User: The target is a nucleotidyltransferase from Bacteria candidate phyla.

Target sequence: MNNALESITDDFNKALNRLSEALELAPTRIHKDATIQRFEFCFELSWKTIKLFLNNQGIECKSPRDCFRRAADYGLIDNPARWFDFLDARNLIAHTYNIKTADKIYKKAAIFRKNAQKLLNELKEQ

Starting antibody Fv, numbered sequentially along each chain: VH: QVQLQQSGPGLVKPSGTLSLTCAVSGASISGGHRWSWVRQSPGRGLEWIGGIRPRRSPLYSPSLKSRVTMSVDQPKNQFSLHLTSVTAADTAVYYCARLTESQAYWGQGTLVTVSS VL: DIQLTQSPSSLSVSVGDRVTITCRASQAIEDELAWYQQKPGKAPKLLLYAADRLQSGVPSRFSGSGSGTDFTLTISSLQPEDFATYYCQHSDDKYFFGGGTKVEIK

A model of the two together, with the target as the first chain:
């Protein structure tokens, strides 16, 4: 693992720990908002870490969807469809944020945490 | 598309070693996927035996761990199962597979009979 | 390790019946549950994954529900081609199967 990949993987780990902390709190409106912000940051790091990892393997991907497809082909993730759901949830933050979408995003963030932890563990074993 | 082709003997003597090989086409075995063996005997249904990734320690079913070994042959794009000290209880159809949460690719199955 | 308990072990049903099969995990597994269909002489076929997601090409009469420890496969109106054995599976890094449920003609 080179220095740049190690650095972004460490950042991803830290972001995931902060997301996990927020998810352990009672699901008040304030705590859900904090979880959503941490989800967004952690999600961005997850696909950028995949992108850098795959690039180091000679595999270029130019978008989150492309990176998730190629990560699945490589064996880093099991199910790209789950990661497309996480991307959709991230896009709701950027374009349409209200109580209804916030609750939807919060539910996805909870599922994302376990999937992101599996990805992080796989990346560390490389 | 991923295809799995099994080979190996269908008859094994008691106390012997069951050995099966699975040849993979349509995907590289070196890509980090977990490659599994599953067996099915009358009255027991499907039993996951274990799974292996290249250059990683395999995972084995606890009930078989002491008798099972798996390996990957990256140049041949194959993976193998070895089960030692077999008894009649090991008589089953054995499948190789690539199992993920959303995909399952199966070999054709091999009936292995443990008999004198 | 996770143990999966399916019930019932067998069902005698007629075409058109609503069929419900349950699977209970020994510990909470979130939505990490798949359902497989197997016909005699064939490898198992993946029907559903992530508890409730239908695999491509699987008829919409099949549905899944549950999370945590209790999961259900439902066939809303059984068709002749649905007589088979059904297995739940914990889809994680170890792929343990339930004991199976044989659905047979009454």
């Amino acid at each position: 693992m080179n220095n740049a990949l190690e650095s972004i993987t460490d950042d991803f780990n830290k972001a995931l720990n902060r997301l996990s902390e927020a998810l352990e709190l009672a699901p008040t409106r304030i705590h859900k908002d904090a979880t959503i912000q941490r989800f967004e940051f952690c999600f961005e790091l997850s696909w950028k870490t995949i992108k850098l990892f795959l690039n180091n393997q000679g595999i270029e991907c130019k978008s989150p969807r492309d990176c998730f497809r190629r990560a699945a082909d490589y064996g880093l993730i099991d199910n790209p469809a789950r990661w497309f759901d996480f991307l959709d949830a991230r896009n709701l933050i950027a374009h349409t944020y209200n109580i209804k979408t916030a609750d939807k995003i919060y539910k996805k963030a909870a599922i994302f945490r376990k999937n992101a932890q599996k990805l992080l563990n796989e990346l560390k074993e490389q | 598309q991923v295809q799995l082709q099994q080979s190996g003997p269908g008859l094994v003597k008691p106390s012997g070693t069951l050995s099966l090989t699975c040849a993979v086409s349509g995907a590289s075995i070196s890509g980090g996927h977990r490659w599994s063996w599953v067996r099915q005997s009358p009255g027991r249904g499907l039993e996951w035996i274990g799974g292996i990734r290249p250059r990683r320690s395999p995972l084995y079913s606890p009930s078989l761990k002491s008798r099972v070994t798996m390996s990957v042959d990256q140049p041949k794009n194959q993976f193998s199962l070895h089960l030692t000290s077999v008894t009649a209880a090991d008589t089953a159809v054995y499948y190789c597979a690539r199992l993920t949460e959303s995909q399952a690719y199966w070999g054709q199955g091999t009936l292995v009979t443990v008999s004198s | 390790d996770i143990q999966l308990t399916q019930s019932p072990s067998s069902l005698s049903v007629s075409v058109g019946d609503r069929v419900t099969i349950t699977c209970r995990a020994s510990q909470a597994i979130e939505d990490e549950l798949a359902w497989y269909q197997q016909k005699p002489g064939k490898a198992p076929k993946l029907l559903l994954y992530a508890a409730d997601r239908l695999q491509s090409g699987v008829p919409s009469r099949f549905s899944g529900s549950g999370s945590g420890t209790d999961f259900t496969l439902t066939i809303s109106s059984l068709q002749p081609e649905d007589f088979a054995t059904y297995y739940c599976q914990h889809s994680d890094d170890k792929y343990f199967f339930g004991g199976g449920t044989k659905v047979e003609i009454k």

Reply: Every structure and every effect on binding described here comes from computation, not from measurement.

User: What happens with VL Asp31 to Asn and VL Asp92 to Glu?

Reply: The candidate ranks far lower, so the starting design remains the template. Asp31 in CDR-L1 and Asp92 in CDR-L3 form salt bridges with target Arg82 and Lys118, respectively. Asn removes a charge and Glu lengthens a side chain, but the resulting complex cannot be modelled reliably, leaving the cause unclear.

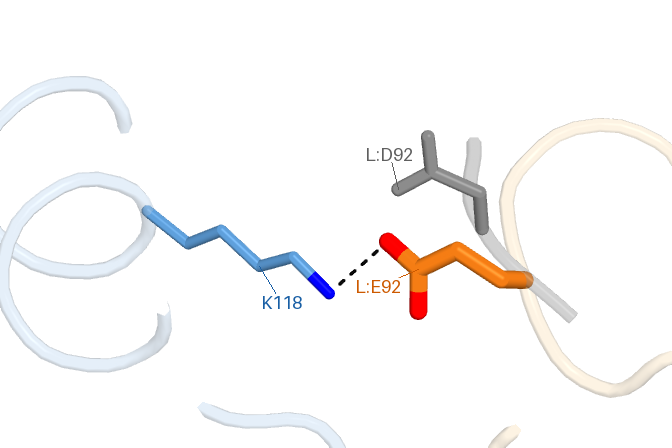
VL Asp92 to Glu near target Lys118, with the old side chain gray, the new one orange and target residues blue. Dashes in these pictures mark polar contacts in a single prediction; the description keeps to bonds found in a majority of the models.

User: How about VH Gly32 to Ala with VH Ala104 to Gly?

Reply: The modelled interaction gets stronger, and this becomes the template. In CDR-H1, Ala32 keeps glycine's backbone hydrogen bond with target Tyr74 and adds packing against Tyr74, Gly75 and Glu122. Its methyl group plausibly fills a small gap. Position 104 in CDR-H3 has no lasting target contact either way, though an indirect contribution is possible.

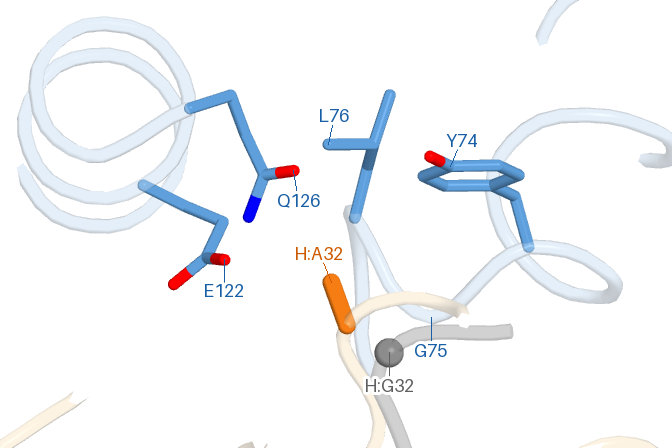
VH Gly32 to Ala beside target Tyr74, Gly75 and Glu122.

User: And VL Tyr95 to Arg?

Reply: It is predicted to bind more tightly and is carried forward. This CDR-L3 tyrosine only grazes target Asp78, whereas the long, positive arginine forms a salt bridge with it. That pairing apparently outweighs the hydrogen bonds lost by VH Arg55, Glu101 and Ser102.

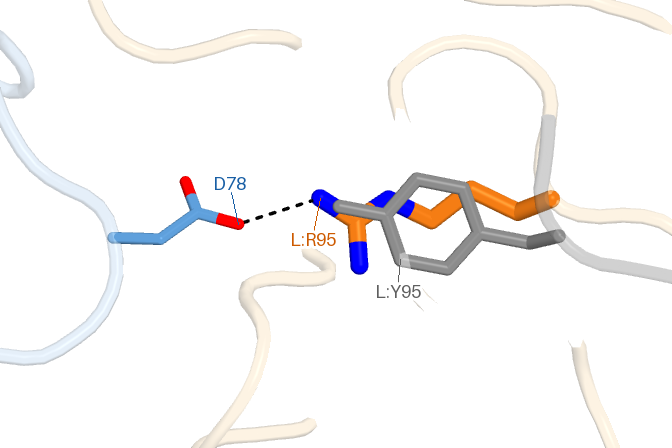
VL Tyr95 to Arg near target Asp78.

User: What about VH Ala32 to Val and VH Arg53 to Tyr?

Reply: This pair is predicted to be strongly deleterious, and the template stands. In the template, Ala32 nestles against target Tyr74 and Gly75, while Arg53 in CDR-H2 forms a salt bridge with target Glu122. Branched valine could crowd the backbone, and tyrosine lacks the charge, but no dependable binding arrangement emerges to check either idea.

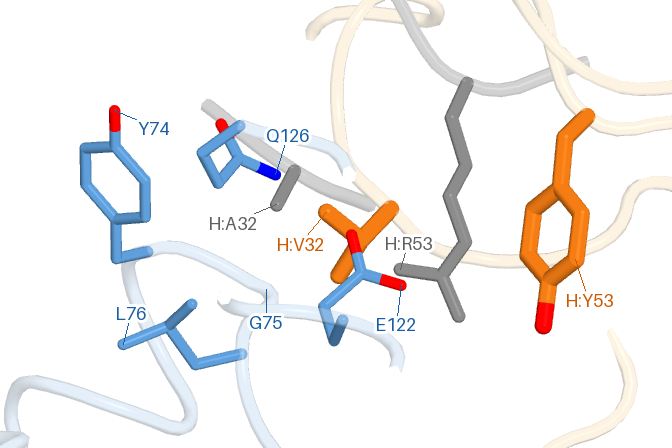
VH Ala32 to Val and VH Arg53 to Tyr, with target Tyr74, Gly75 and Glu122.

User: What does VL Glu30 to Trp do?

Reply: The modelled interaction gets weaker, so the template keeps Glu30. This CDR-L1 residue trades a salt bridge with target Lys114 for packing against target Ala110. In this setting, the ring's contact with so small a side chain seems insufficient compensation.

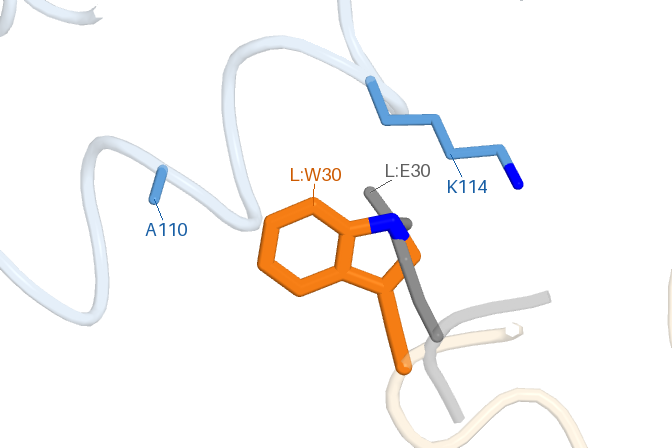
VL Glu30 to Trp near target Ala110 and Lys114.

User: Suppose we combine VH Ala32 to Tyr and VL Glu32 to Asp?

Reply: That is expected to be a weaker binder and is set aside. VH Tyr32 keeps the backbone hydrogen bond and extends its packing to target Phe53 and Leu76. In CDR-L1, the shorter Asp32 pairs with target Arg82 and Lys114 instead of Lys114 and Lys118, and no longer packs against Lys114. Either the added bulk or the shortened reach could be responsible.

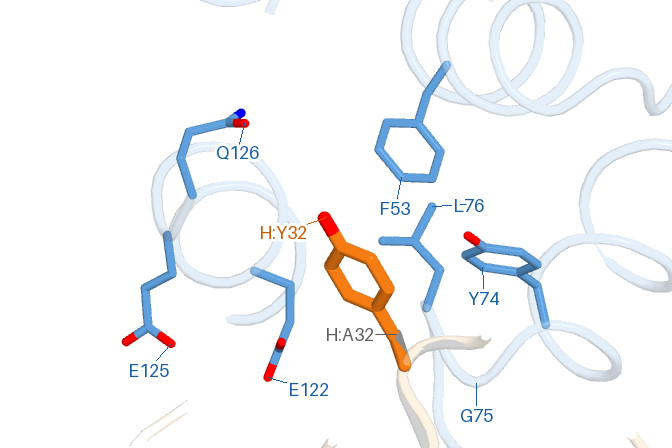
VH Ala32 to Tyr among target Phe53, Tyr74, Gly75 and Leu76.

User: What about VL Glu30 to Trp, VL Ser91 to Gly and VL Asp92 to Glu together?

Reply: The combination is predicted to be beneficial and becomes the template. Trp30 again gives up the salt bridge, but now lies against target Ile111 and Lys114, whose hydrocarbon portions suit an aromatic ring. Glu92 keeps the salt bridge with target Lys118 and adds packing. Position 91 in CDR-L3 goes from brushing target Lys118 to brushing Asp78.

Since Trp30 alone ranks lower, its setting appears to matter, and flexible glycine may let the loops settle differently.

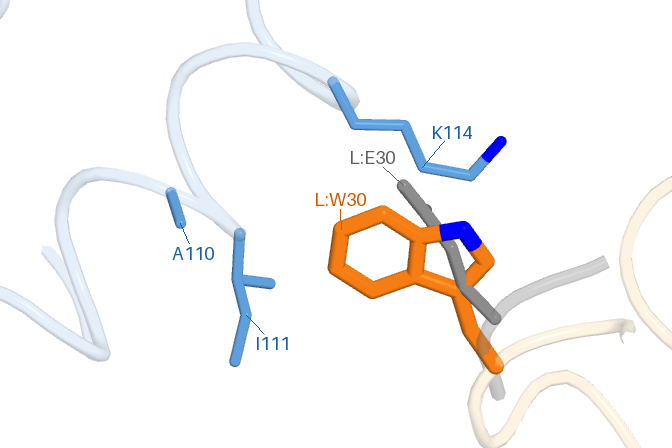
VL Glu30 to Trp beside target Ala110, Ile111 and Lys114.

User: How do VH Gly31 to Arg, VH Thr100 to Ser and VL Tyr49 to Asp fare?

Reply: They rank far lower, leaving the template unchanged. Arg31 in CDR-H1 packs against target Tyr74, which glycine hardly reaches. In CDR-H3, Ser100 hydrogen-bonds to target Asp78 but loses threonine's packing and its bond to that residue's backbone. Framework position 49 exchanges packing on target Asn79 for a hydrogen bond. Lost packing may be the cost, though no single replacement is isolated.

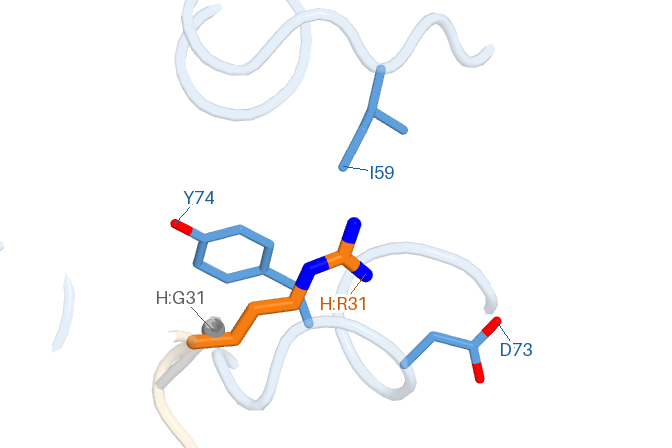
VH Gly31 to Arg near target Ile59, Asp73 and Tyr74.

User: And VH Arg53 to Lys, VL Arg53 to Glu and VL Glu92 to Arg?

Reply: This candidate is predicted to bind much more weakly and is dropped. VH Lys53 preserves the salt bridges with target Glu122 and Glu125. VL Glu53, in CDR-L2, escapes the like charges of target Arg82 and Lys108 but loses the salt bridge with Asp85. VL Arg92 loses its hold on target Lys118. The charge reversals are the likelier causes.

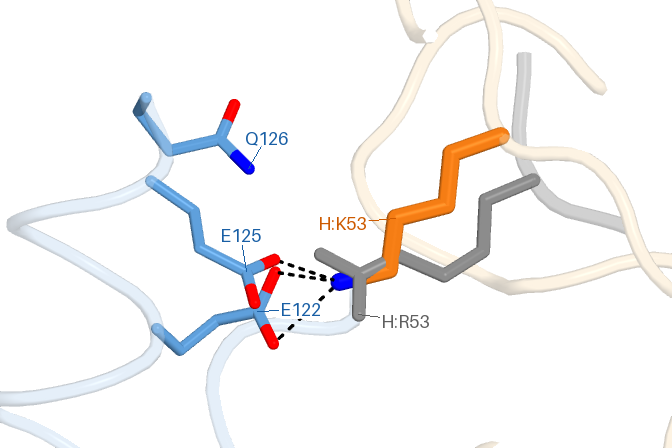
VH Arg53 to Lys near target Glu122, Glu125 and Gln126.

User: What if the only replacement is VL Gly91 to Ser?

Reply: The modelled interaction gets much weaker, so Gly91 stays. Both residues merely skim target Asp78, so direct contact explains little. With serine, however, VL Arg95 takes over the Asp78 salt bridge held in this template by VL Lys94, and VL Glu92 sits near that same acid. This suggests that glycine matters through the shape of CDR-L3.

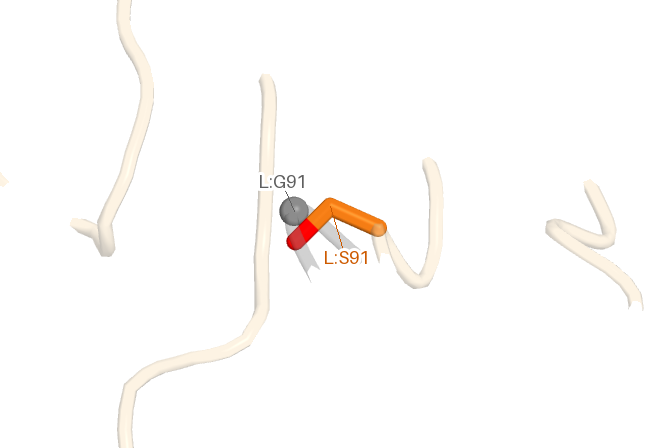
VL Gly91 to Ser, with no target residue close enough to be drawn.

User: What about VL Tyr49 to Asp alone?

Reply: It is predicted to be strongly deleterious, and Tyr49 is retained. Aspartate hydrogen-bonds to target Asn79 instead of packing against it, while VH Thr100 and Glu101 lose their packing on target Asp78. The ring may therefore support CDR-H3 as well. This replacement could also account for much of the drop in the earlier candidate containing it.

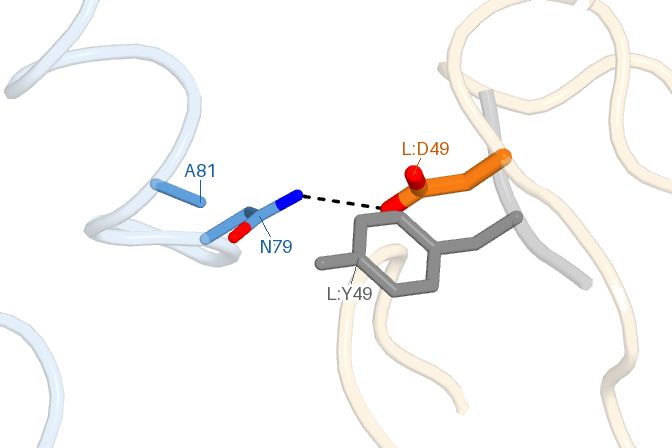
VL Tyr49 to Asp near target Asn79 and Ala81.

User: How about VH Arg56 to Tyr, VL Ala50 to Trp and VL Lys94 to Arg?

Reply: A much weaker binder is expected, so the template holds. In CDR-H2, Tyr56 keeps arginine's contacts with target Glu125 and adds a hydrogen bond to Gln126. In CDR-L2, Trp50 packs against target Asn79 and Arg82, which alanine scarcely touches. But Arg94 loses the salt bridge with target Asp78, and VH Thr100 and Glu101 also lose contacts there, which may outweigh the gains.

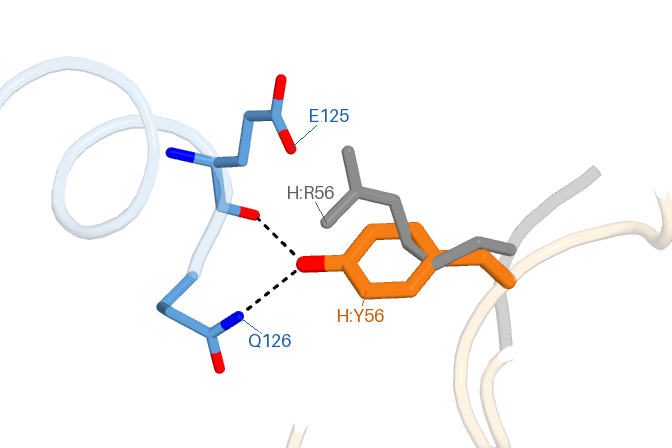
VH Arg56 to Tyr beside target Glu125 and Gln126.

User: What follows from VH Gly31 to Arg, VH Thr100 to Asp and VH Ser102 to Gly?

Reply: The candidate ranks far below the template and is not kept. Arg31 again packs against target Tyr74. Asp100 replaces threonine's hydrogen bond and packing with a negative charge beside target Asp78, and Gly102 in CDR-H3 gives up serine's packing on target Asn79. Repulsion and lost contact are both plausible causes.

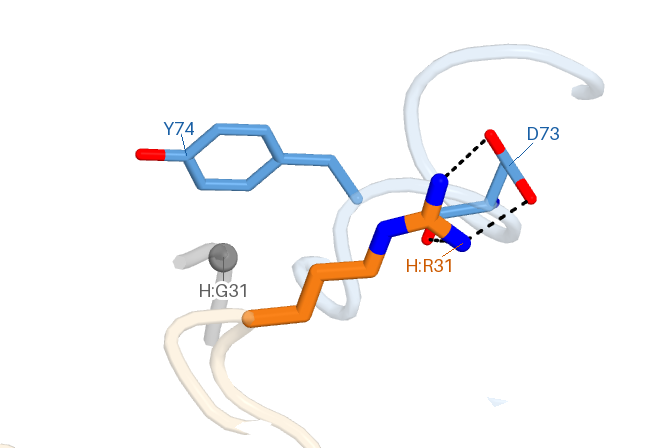
VH Gly31 to Arg near target Asp73 and Tyr74.

User: And VH His33 to Asp, VH Thr100 to Arg and VL Glu32 to Trp?

Reply: Predicted binding is much weaker, and the template stays. His33 in CDR-H1 hydrogen-bonds to the backbone of target Ala72 and Asp73 and packs against Gly75, whereas aspartate makes only glancing contact. Arg100, despite its complementary charge, leaves target Asp78 for the backbone of Ala72. Trp32 packs against target Lys114 but forfeits the salt bridges with Lys114 and Lys118. Any of these losses could contribute.

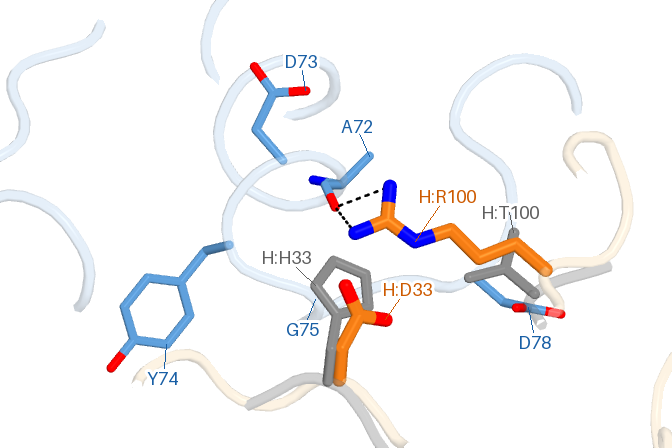
VH His33 to Asp and VH Thr100 to Arg, with target Ala72, Asp73, Gly75 and Asp78.

User: What about VH Thr100 to Ser with VL Gly91 to Ser?

Reply: The pair is predicted to bind far more weakly and is not adopted. Ser100 still packs against target Asp78 but loses the hydrogen bond to its backbone. Ser91 has no steady target contact, and the Asp78 salt bridge again passes from VL Lys94 to VL Arg95. Because Ser91 alone causes a large drop, Ser100's share is uncertain.

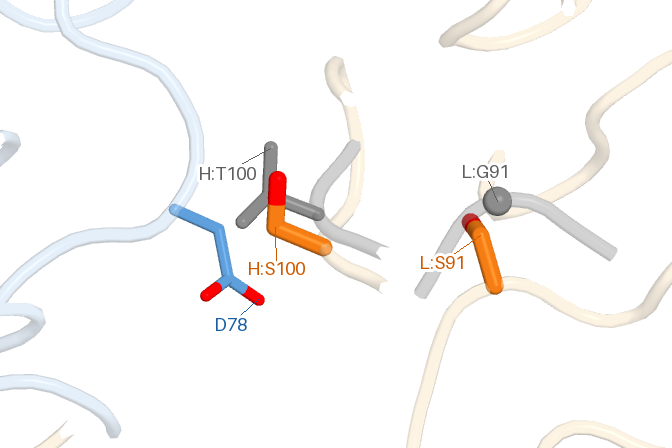
VH Thr100 to Ser and VL Gly91 to Ser, with target Asp78.

User: Which design comes out best overall?

Reply: It is the template carrying VH Gly32 to Ala and Ala104 to Gly, plus VL Glu30 to Trp, Ser91 to Gly, Asp92 to Glu and Tyr95 to Arg. It ranks far higher than the start, and its predicted interface is moderately confident.

Its sequence is: VH: QVQLQQSGPGLVKPSGTLSLTCAVSGASISGAHRWSWVRQSPGRGLEWIGGIRPRRSPLYSPSLKSRVTMSVDQPKNQFSLHLTSVTAADTAVYYCARLTESQGYWGQGTLVTVSS VL: DIQLTQSPSSLSVSVGDRVTITCRASQAIWDELAWYQQKPGKAPKLLLYAADRLQSGVPSRFSGSGSGTDFTLTISSLQPEDFATYYCQHGEDKRFFGGGTKVEIK

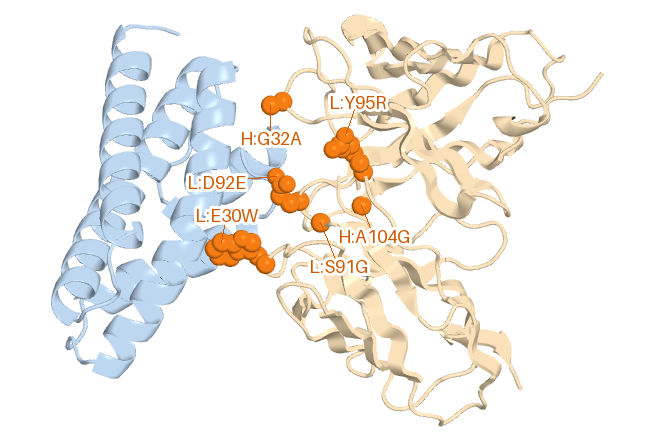
The whole final complex, with the target pale blue, the binder pale orange and side chains that differ from the start as orange spheres.

User: What does this target want from a binder?

Reply: The predictions favor close packing around target Asp78 and Asn79, supplied by VH Thr100, Glu101 and Ser102 and the aromatic VL Tyr49, with a positive CDR-L3 side chain reaching Asp78. Single replacements give the clearest support to VL Tyr49, Gly91 and Arg95, although VL Lys94 makes the final Asp78 salt bridge.

Around this, they favor matched charges: acids at VL 31, 32 and 92 and VH 101 for target Arg82, Lys114 and Lys118, and bases at VH 53 for target Glu122 and Glu125 and at VL 53 for Asp85. Small VH Ala32 and hydrogen-bonding VH His33 suit the target backbone from Ala72 to Gly75. VL Trp30 suits target Ile111 and Lys114, but is favored only alongside the CDR-L3 replacements.

The predictions argue against serine at VL 91 in this setting and aspartate at VL 49. Less certainly, since the replacements come in groups, they disfavor bulk at VH 32, reversing paired charges, and gaining peripheral contacts at the expense of those around target Asp78.